The target is a DUF370 domain-containing protein from a Candidatus Fermentithermobacillaceae bacterium, and the starting binder is a 126-residue nanobody.

Target sequence: MAPWIPLDSGHVIHEGDIVAVIDWTQGKASRANRELVSYARAHGFLIEEGNDPKSLVLTRDKVFLLRASTRSIRKKMDRT

Starting nanobody: DVQLVESGGGLVQAGGSLRLSCAASGFTLGSYLMYWGRQAPGKGREWVSGISSYDGETAYASSVKGRFTISRDNAKNTLYLQMNNLKPEDTALYYCVKVVLYVDGSSLDVYPKEYWGQGTQVTVSS

A model of the two together, with the target as the first chain:
């Protein structure tokens, strides 16, 4: 059974593919990370959930903006 | 050492077909986001089609959707672009591109780094 994180959008993130989990709350994303999201959107590898994302999650080939907080994401990754 | 070598370009009449190949070395092609880009004379670079490593999900620019098909052969470490119903507007230098997301451990800033091949010329005559 491979660990994965289901998303509201129906997409699934395999836990082993996650490179970084970064806070996106409060609109304080760095300029670099705002530019990354624009790049990912333009190149078809951005997955966005809803209107008020709280976390930026990276794999090697996709960028996710998720409604779940970084704490919630890390909690799912730490389950036993 | 990352290398990307495109081939399969040429001169073709409108309505014709070509298959482009991109032979990759120095990395496992199926492990990364790959895309085809193109640059027409006097214009900027344009994203054409991409394929993700995770599930092989493909995406296309609206100008080529339904006519072009991206694929890969992991055993040959090669990316393909099947181009059908070619139009003069498709005339361009076509590039294979590897994308790596670099995370700065201190700031958590993330940067895309692109590795471009030298390109293969496609010329579509009317």

Residues are numbered sequentially along each chain, not by an antibody scheme. All structures and changes in binding here come from computation, not experiment.

The nanobody's CDR1 and framework residue Trp47 sit around target His43, with CDR1 also reaching target Phe45, Arg60 and Asp61. CDR2 hydrogen-bonds to target Asp61 and forms a salt bridge with Lys62. CDR3 lies along the target helix bearing Ala32, Asn33, Leu36 and Tyr39, and reaches strand residues Ile22 and Leu58. Each variant is made from the best design so far, called the working design, and compared with it.

The first variant combines Leu33Tyr in CDR1 with Pro112Ala in CDR3. Leu33 rests on target Phe45 and Asp61, and Pro112 on target Tyr39. The predicted bond with the target is stronger than at the start, so both mutations enter the working design. Tyr33 keeps the leucine's partners and also reaches target His43, packing against it and hydrogen-bonding to its backbone, while Ala112 still meets Tyr39. The tyrosine's reach plausibly helps, although neither mutation is tested alone.

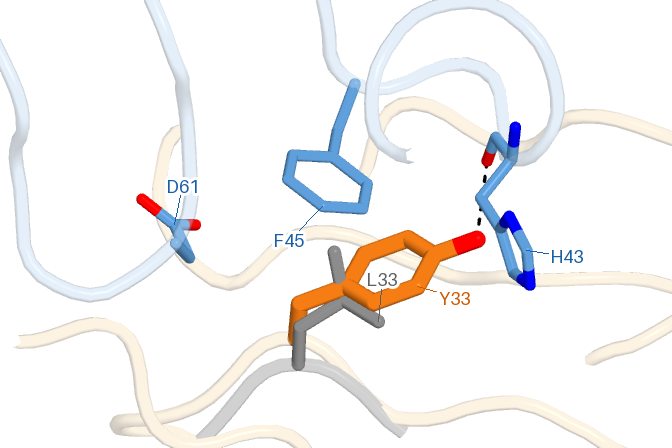
Leu33Tyr beside target His43, Phe45 and Asp61, with the old side chain gray, the new one orange and target residues blue. Only one of the repeated predictions is pictured each time, with dashes for its possible hydrogen bonds; only those that persist from model to model count as bonds in the text.

Next come Ala59Trp in CDR2 and Glu114Thr in CDR3. Ala59 only grazes target His43 and Gly44, while Glu114 packs against and hydrogen-bonds to target Tyr39. Predicted affinity is compromised. Trp59 lies against target Gly44 and Lys62, but the short Thr114 hardly reaches Tyr39. The added surface may not repay that loss.

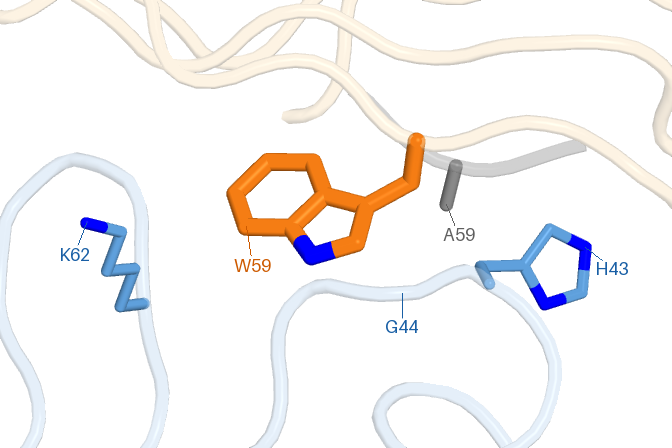
Ala59Trp with target His43, Gly44 and Lys62.

Tyr33Phe removes the hydroxyl that bonds to the backbone of target His43, and Tyr54Leu replaces a CDR2 ring lying against target Asp17, Thr59 and Asp61. On this prediction, the pair would weaken binding. Phe33 loses His43 altogether, and Leu54 loses Thr59. Both tyrosines may suit these partly polar surroundings better than purely hydrophobic side chains do.

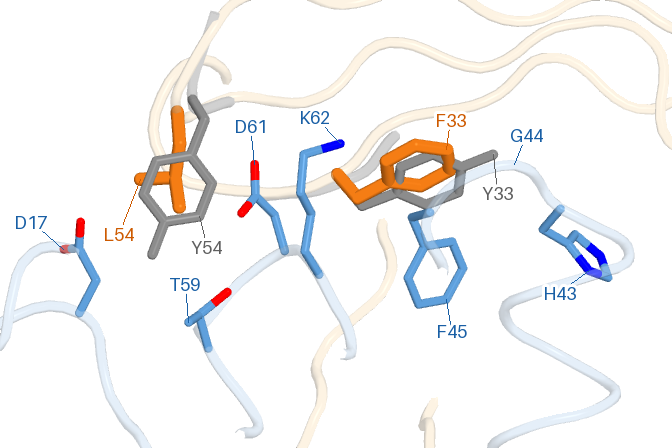
Tyr54Leu and Tyr33Phe with target Asp17, His43, Phe45, Thr59 and Asp61.

Tyr35Leu changes a CDR1 residue resting on target His43, while Ser53His changes a CDR2 residue whose side chain and backbone both hydrogen-bond to target Asp61. Of the two designs, the working design is the better predicted binder. Leu35 scarcely meets the target, and His53 trades the side-chain bond to Asp61 for one to target Asp17. Lost ring packing and a poorer fit at Asp61 could both contribute.

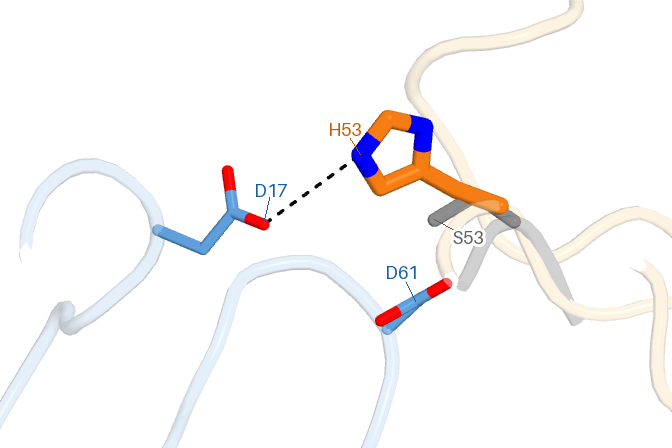
Ser53His with target Asp17 and Asp61.

In Ser31Ala with Leu101Trp, the CDR1 serine just brushes target Arg60, whereas the CDR3 leucine nestles among target Phe45, Leu58, Arg60, Asp61 and Lys62. The modelled effect is to weaken binding greatly. Ala31 makes a backbone hydrogen bond to Arg60, and Trp101 extends to target Val19, Leu36, Tyr39 and Val63. Nearby, binder Asp109 and Val110 lose their packing on target Asn33. The indole may be too bulky, since a longer reach need not mean a better fit.

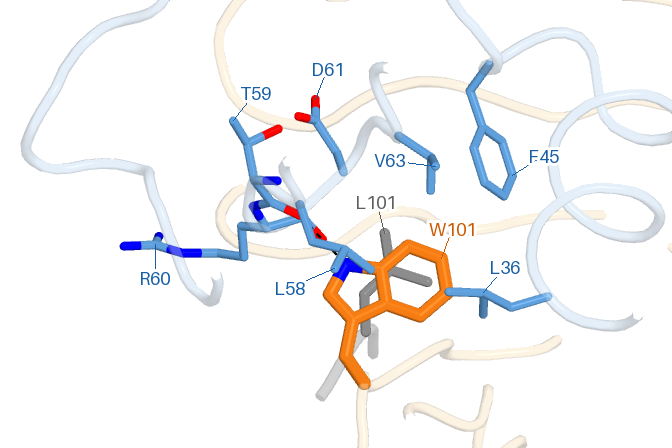
Leu101Trp with target Leu36, Phe45, Leu58, Thr59 and Val63.

Tyr33Lys replaces the ring spanning target His43, Phe45 and Asp61, and Ser52Thr enlarges a CDR2 residue at the fringe of target Asp61 and Lys62. The predicted bond is about as strong as before, and the working design stays. Lys33 gives up His43 but still lies along Phe45 and Asp61, and Thr52 now packs against Asp61. Gains and losses may cancel, and the His43 backbone bond appears not to be indispensable.

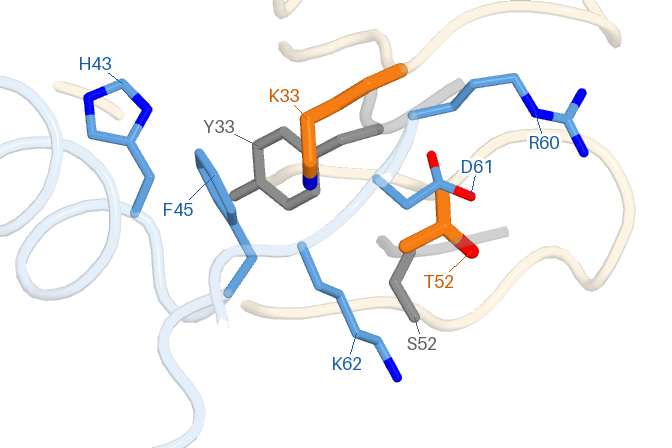
Tyr33Lys and Ser52Thr with target His43, Phe45, Asp61 and Lys62.

Tyr35Asp alters the ring on target His43, and Glu57Ala alters the CDR2 residue that forms a salt bridge with target Lys62. Predicted affinity is severely compromised. Asp35 hydrogen-bonds to His43, but Ala57 has no lasting contact with the target. One new polar bond probably cannot replace both aromatic packing and a charge pair.

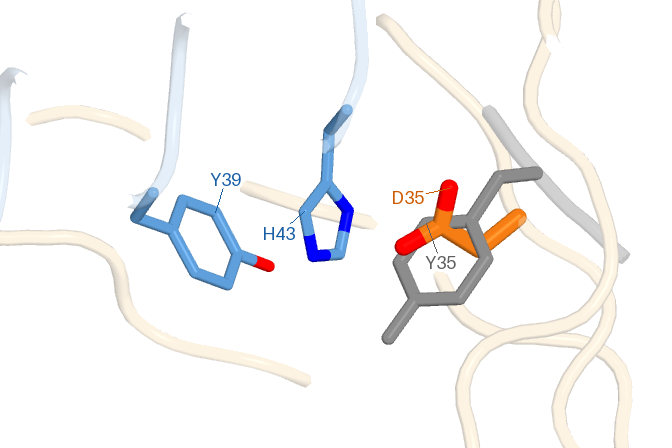
Tyr35Asp with target Tyr39 and His43.

Another variant pairs Tyr54Arg with Val110Leu. Tyr54 lies against target Asp17, Thr59 and Asp61, and Val110 in CDR3 against target Asn33, Leu36 and Leu58. On this prediction, binding would be stronger, and both mutations are carried forward. Arg54 forms a salt bridge with Asp17 and packs against target His14. Leu110 keeps the valine's contacts and adds target Ile22 and Leu56. Matching an acidic residue and filling a hydrophobic patch more fully are both plausible reasons.

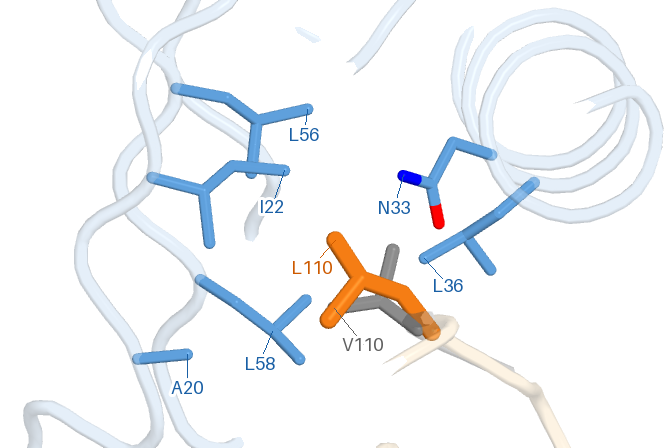
Val110Leu with target Ile22, Asn33, Leu36, Leu56 and Leu58.

Tyr33Arg and Ser52Arg replace the tyrosine on target His43, Phe45 and Asp61 and a serine that now hydrogen-bonds to target Lys62. The working design is by far the better predicted binder. The variant cannot be placed reliably on the target, so its contacts are unknown. Crowding and repulsion near Lys62 are possible causes.

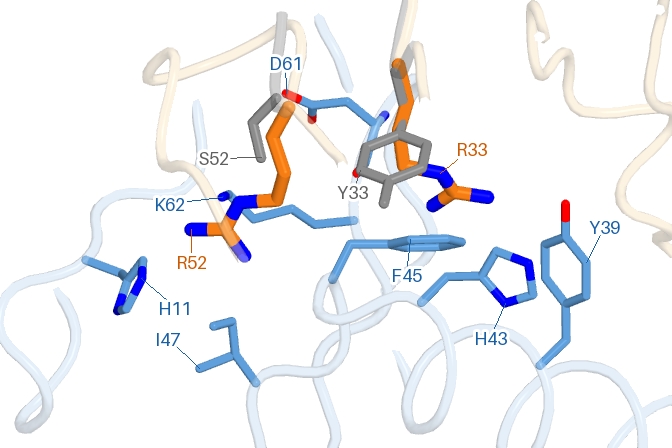
Tyr33Arg and Ser52Arg, laid onto the working design's pose, with target His43, Phe45, Asp61 and Lys62.

Ser52Asp puts an acid in place of the serine bonded to target Lys62, and Glu114Met takes one away from target Tyr39. Together they are predicted to weaken binding sharply. Asp52 forms a salt bridge with Lys62, and Met114 touches Tyr39 without hydrogen-bonding. The pose shifts, costing binder Arg54 its backbone bond to target Asp61 and binder Asp55 its bridge to Lys62. Another acid may be unwelcome in an already acidic CDR2 so near Asp61.

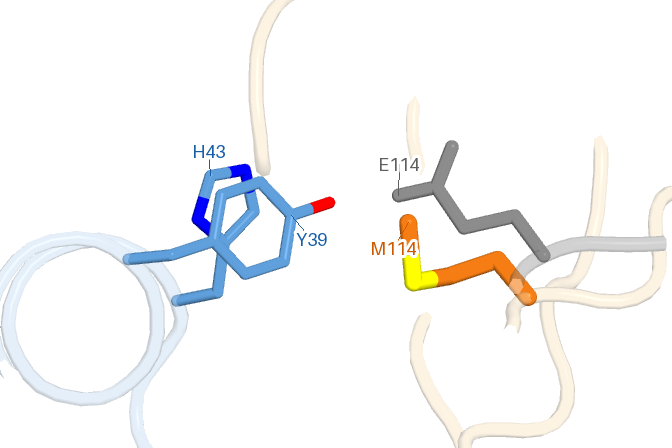
Glu114Met with target Tyr39 and His43.

Leu101Asp and Asp109Val both fall in CDR3. Leu101 sits against target Phe45, Leu58, Arg60 and Asp61, while Asp109 hydrogen-bonds to target Ser30 and touches Ala32. The computed bond with the target is far weaker, and no trustworthy pose emerges. Burying a carboxylate among hydrophobic residues and beside Asp61 is a likely cost, though losing the Ser30 bond may add to it.

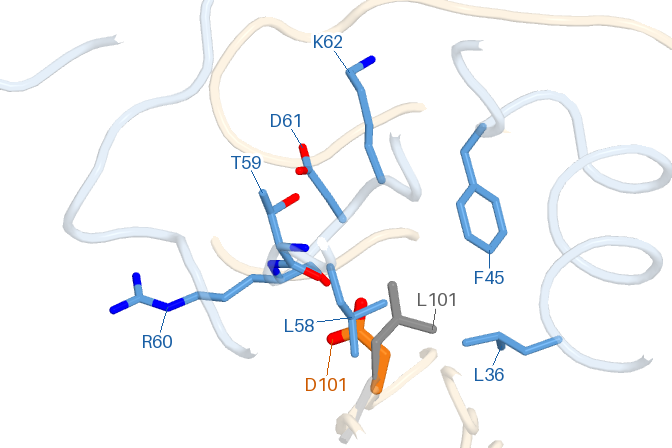
Leu101Asp, laid onto the working design's pose, with target Phe45, Leu58, Arg60 and Asp61.

Ser53Tyr and Asp109His put rings where the binder hydrogen-bonds to target Asp61 and Ser30, respectively. Predicted affinity falls. Tyr53 bonds to target Asp17 and Arg60 but, like histidine earlier, loses the side-chain bond to Asp61. His109 keeps the aspartate's contacts, while binder Leu110 slips off target Leu58. The small serine may simply fit Asp61 better.

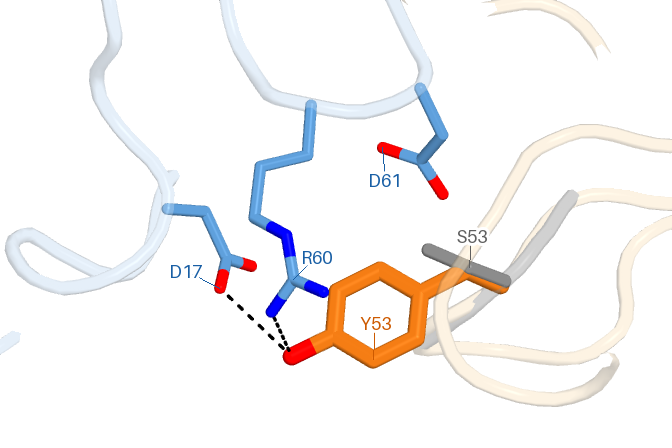
Ser53Tyr with target Asp17, Arg60 and Asp61.

Ser52Ile changes the serine bonded to target Lys62, and Leu110Ala shortens the side chain on target Ile22, Asn33, Leu36, Leu56 and Leu58. On this prediction, they would make binding weaker. Ile52 packs against target Phe45, Asp61 and Lys62, but binder Glu57 loses its salt bridge. Ala110 retains only Leu58 and its backbone bond to Asn33, probably leaving the hydrophobic patch underfilled.

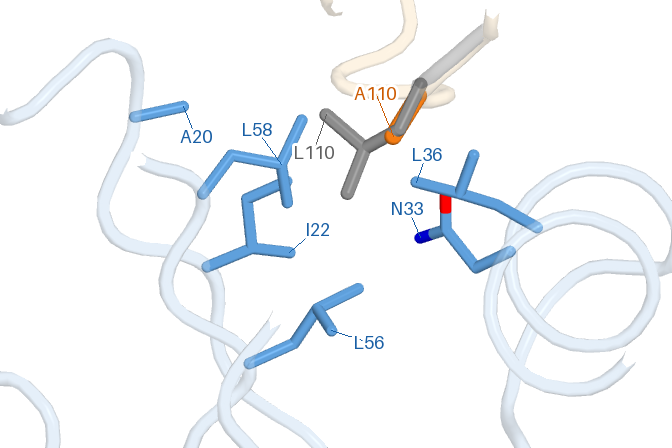
Leu110Ala with target Ile22, Asn33, Leu36, Leu56 and Leu58.

Tyr35Glu replaces the ring on target His43, and Asp109Lys reverses the charge beside target Ser30 and Ala32. The prediction favors the working design over this variant. Glu35 touches and hydrogen-bonds to His43, but binder Tyr33 stops packing there, and Lys109 loses the Ser30 bond. Either loss could matter.

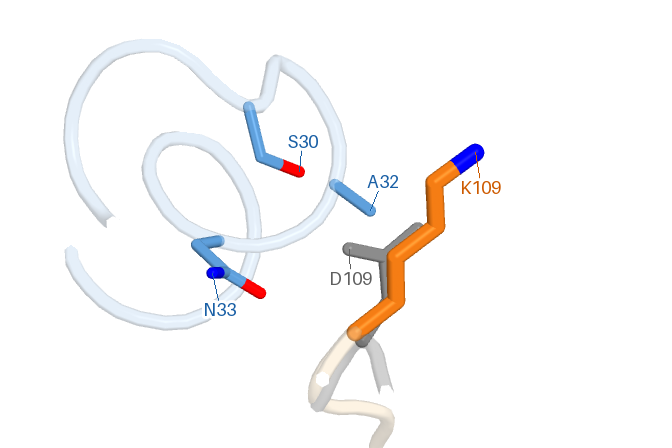
Asp109Lys with target Ser30, Ala32 and Asn33.

Ser52Thr returns, now with Asp55Phe in CDR2. Ser52 hydrogen-bonds to target Lys62, and Asp55 forms a salt bridge with that lysine while lying near the like-charged target Asp61. The pair is predicted to strengthen binding and joins the working design. Thr52 packs against Asp61 and Lys62, and Phe55 settles on target Trp4 and Val12. New hydrophobic contact and relief of repulsion probably outweigh the lost bridge, especially as binder Glu57 still pairs with Lys62.

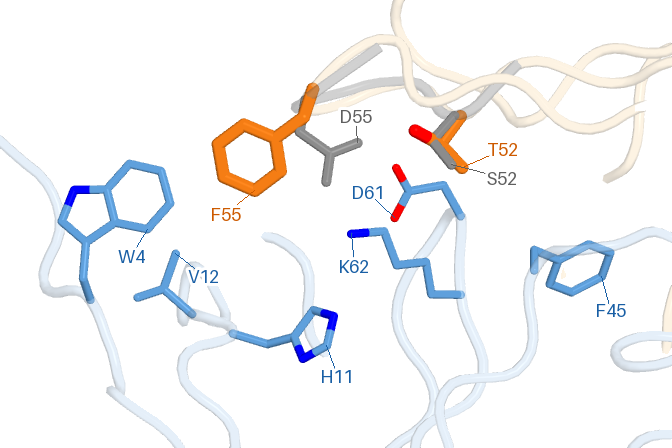
Asp55Phe and Ser52Thr with target Trp4, Val12, Asp61 and Lys62.

Arg54Leu and Glu57Asn remove two CDR2 charges. Arg54 pairs with target Asp17 and touches His14, though it lies near the like-charged target Arg60, and Glu57 pairs with target Lys62. The predicted bond is far weaker than in the working design. Leu54 keeps only the backbone hydrogen bond to target Asp61, and Asn57 hardly reaches Lys62. Losing both salt bridges is the likely reason.

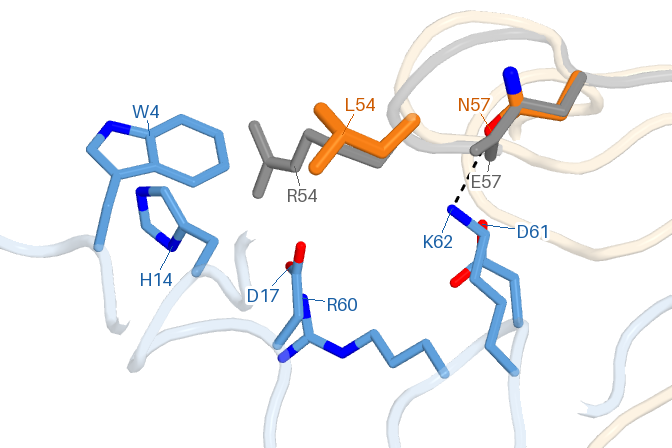
Arg54Leu and Glu57Asn with target His14, Asp17, Arg60, Asp61 and Lys62.

The best design overall carries Leu33Tyr, Ser52Thr, Tyr54Arg, Asp55Phe, Val110Leu and Pro112Ala. It is predicted to bind far better than the starting nanobody, with a confidently modelled interface.

Final nanobody: DVQLVESGGGLVQAGGSLRLSCAASGFTLGSYYMYWGRQAPGKGREWVSGITSRFGETAYASSVKGRFTISRDNAKNTLYLQMNNLKPEDTALYYCVKVVLYVDGSSLDLYAKEYWGQGTQVTVSS

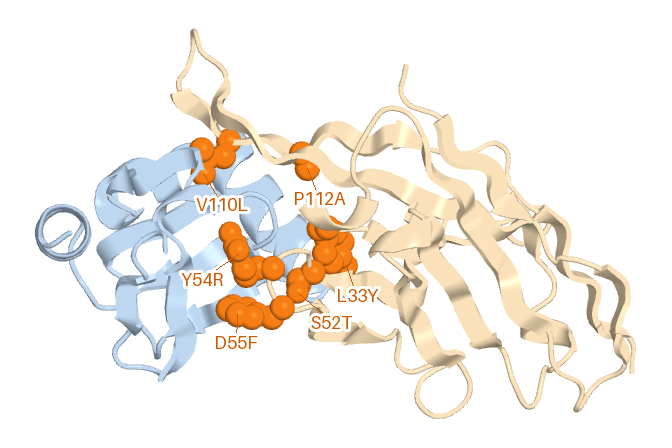
The final complex, with the target pale blue, the binder pale orange and side chains that differ from the start as orange spheres.

Because mutations come in pairs, preferences at single positions remain inferences. The predictions favor hydrophobic side chains of matched size: leucine at binder position 101 against target Phe45 and Leu58, leucine at 110 against target Leu36, Leu56 and Leu58, and phenylalanine at 55 on target Trp4 and Val12. Around target His43 they favor tyrosines at binder positions 33 and 35.

On the polar side, they favor binder Arg54 opposite target Asp17, binder Glu57 opposite target Lys62, and the small Thr52 and Ser53 beside target Asp61. Along the helix, they favor keeping the hydrogen bonds from binder Asp109 to target Ser30 and from binder Glu114 to target Tyr39.

The predictions argue against bulk or charge at binder position 52, rings at 53, tryptophan or an acid at 101, alanine at 110, and giving up the ring at 35 or the salt bridges at 54 and 57.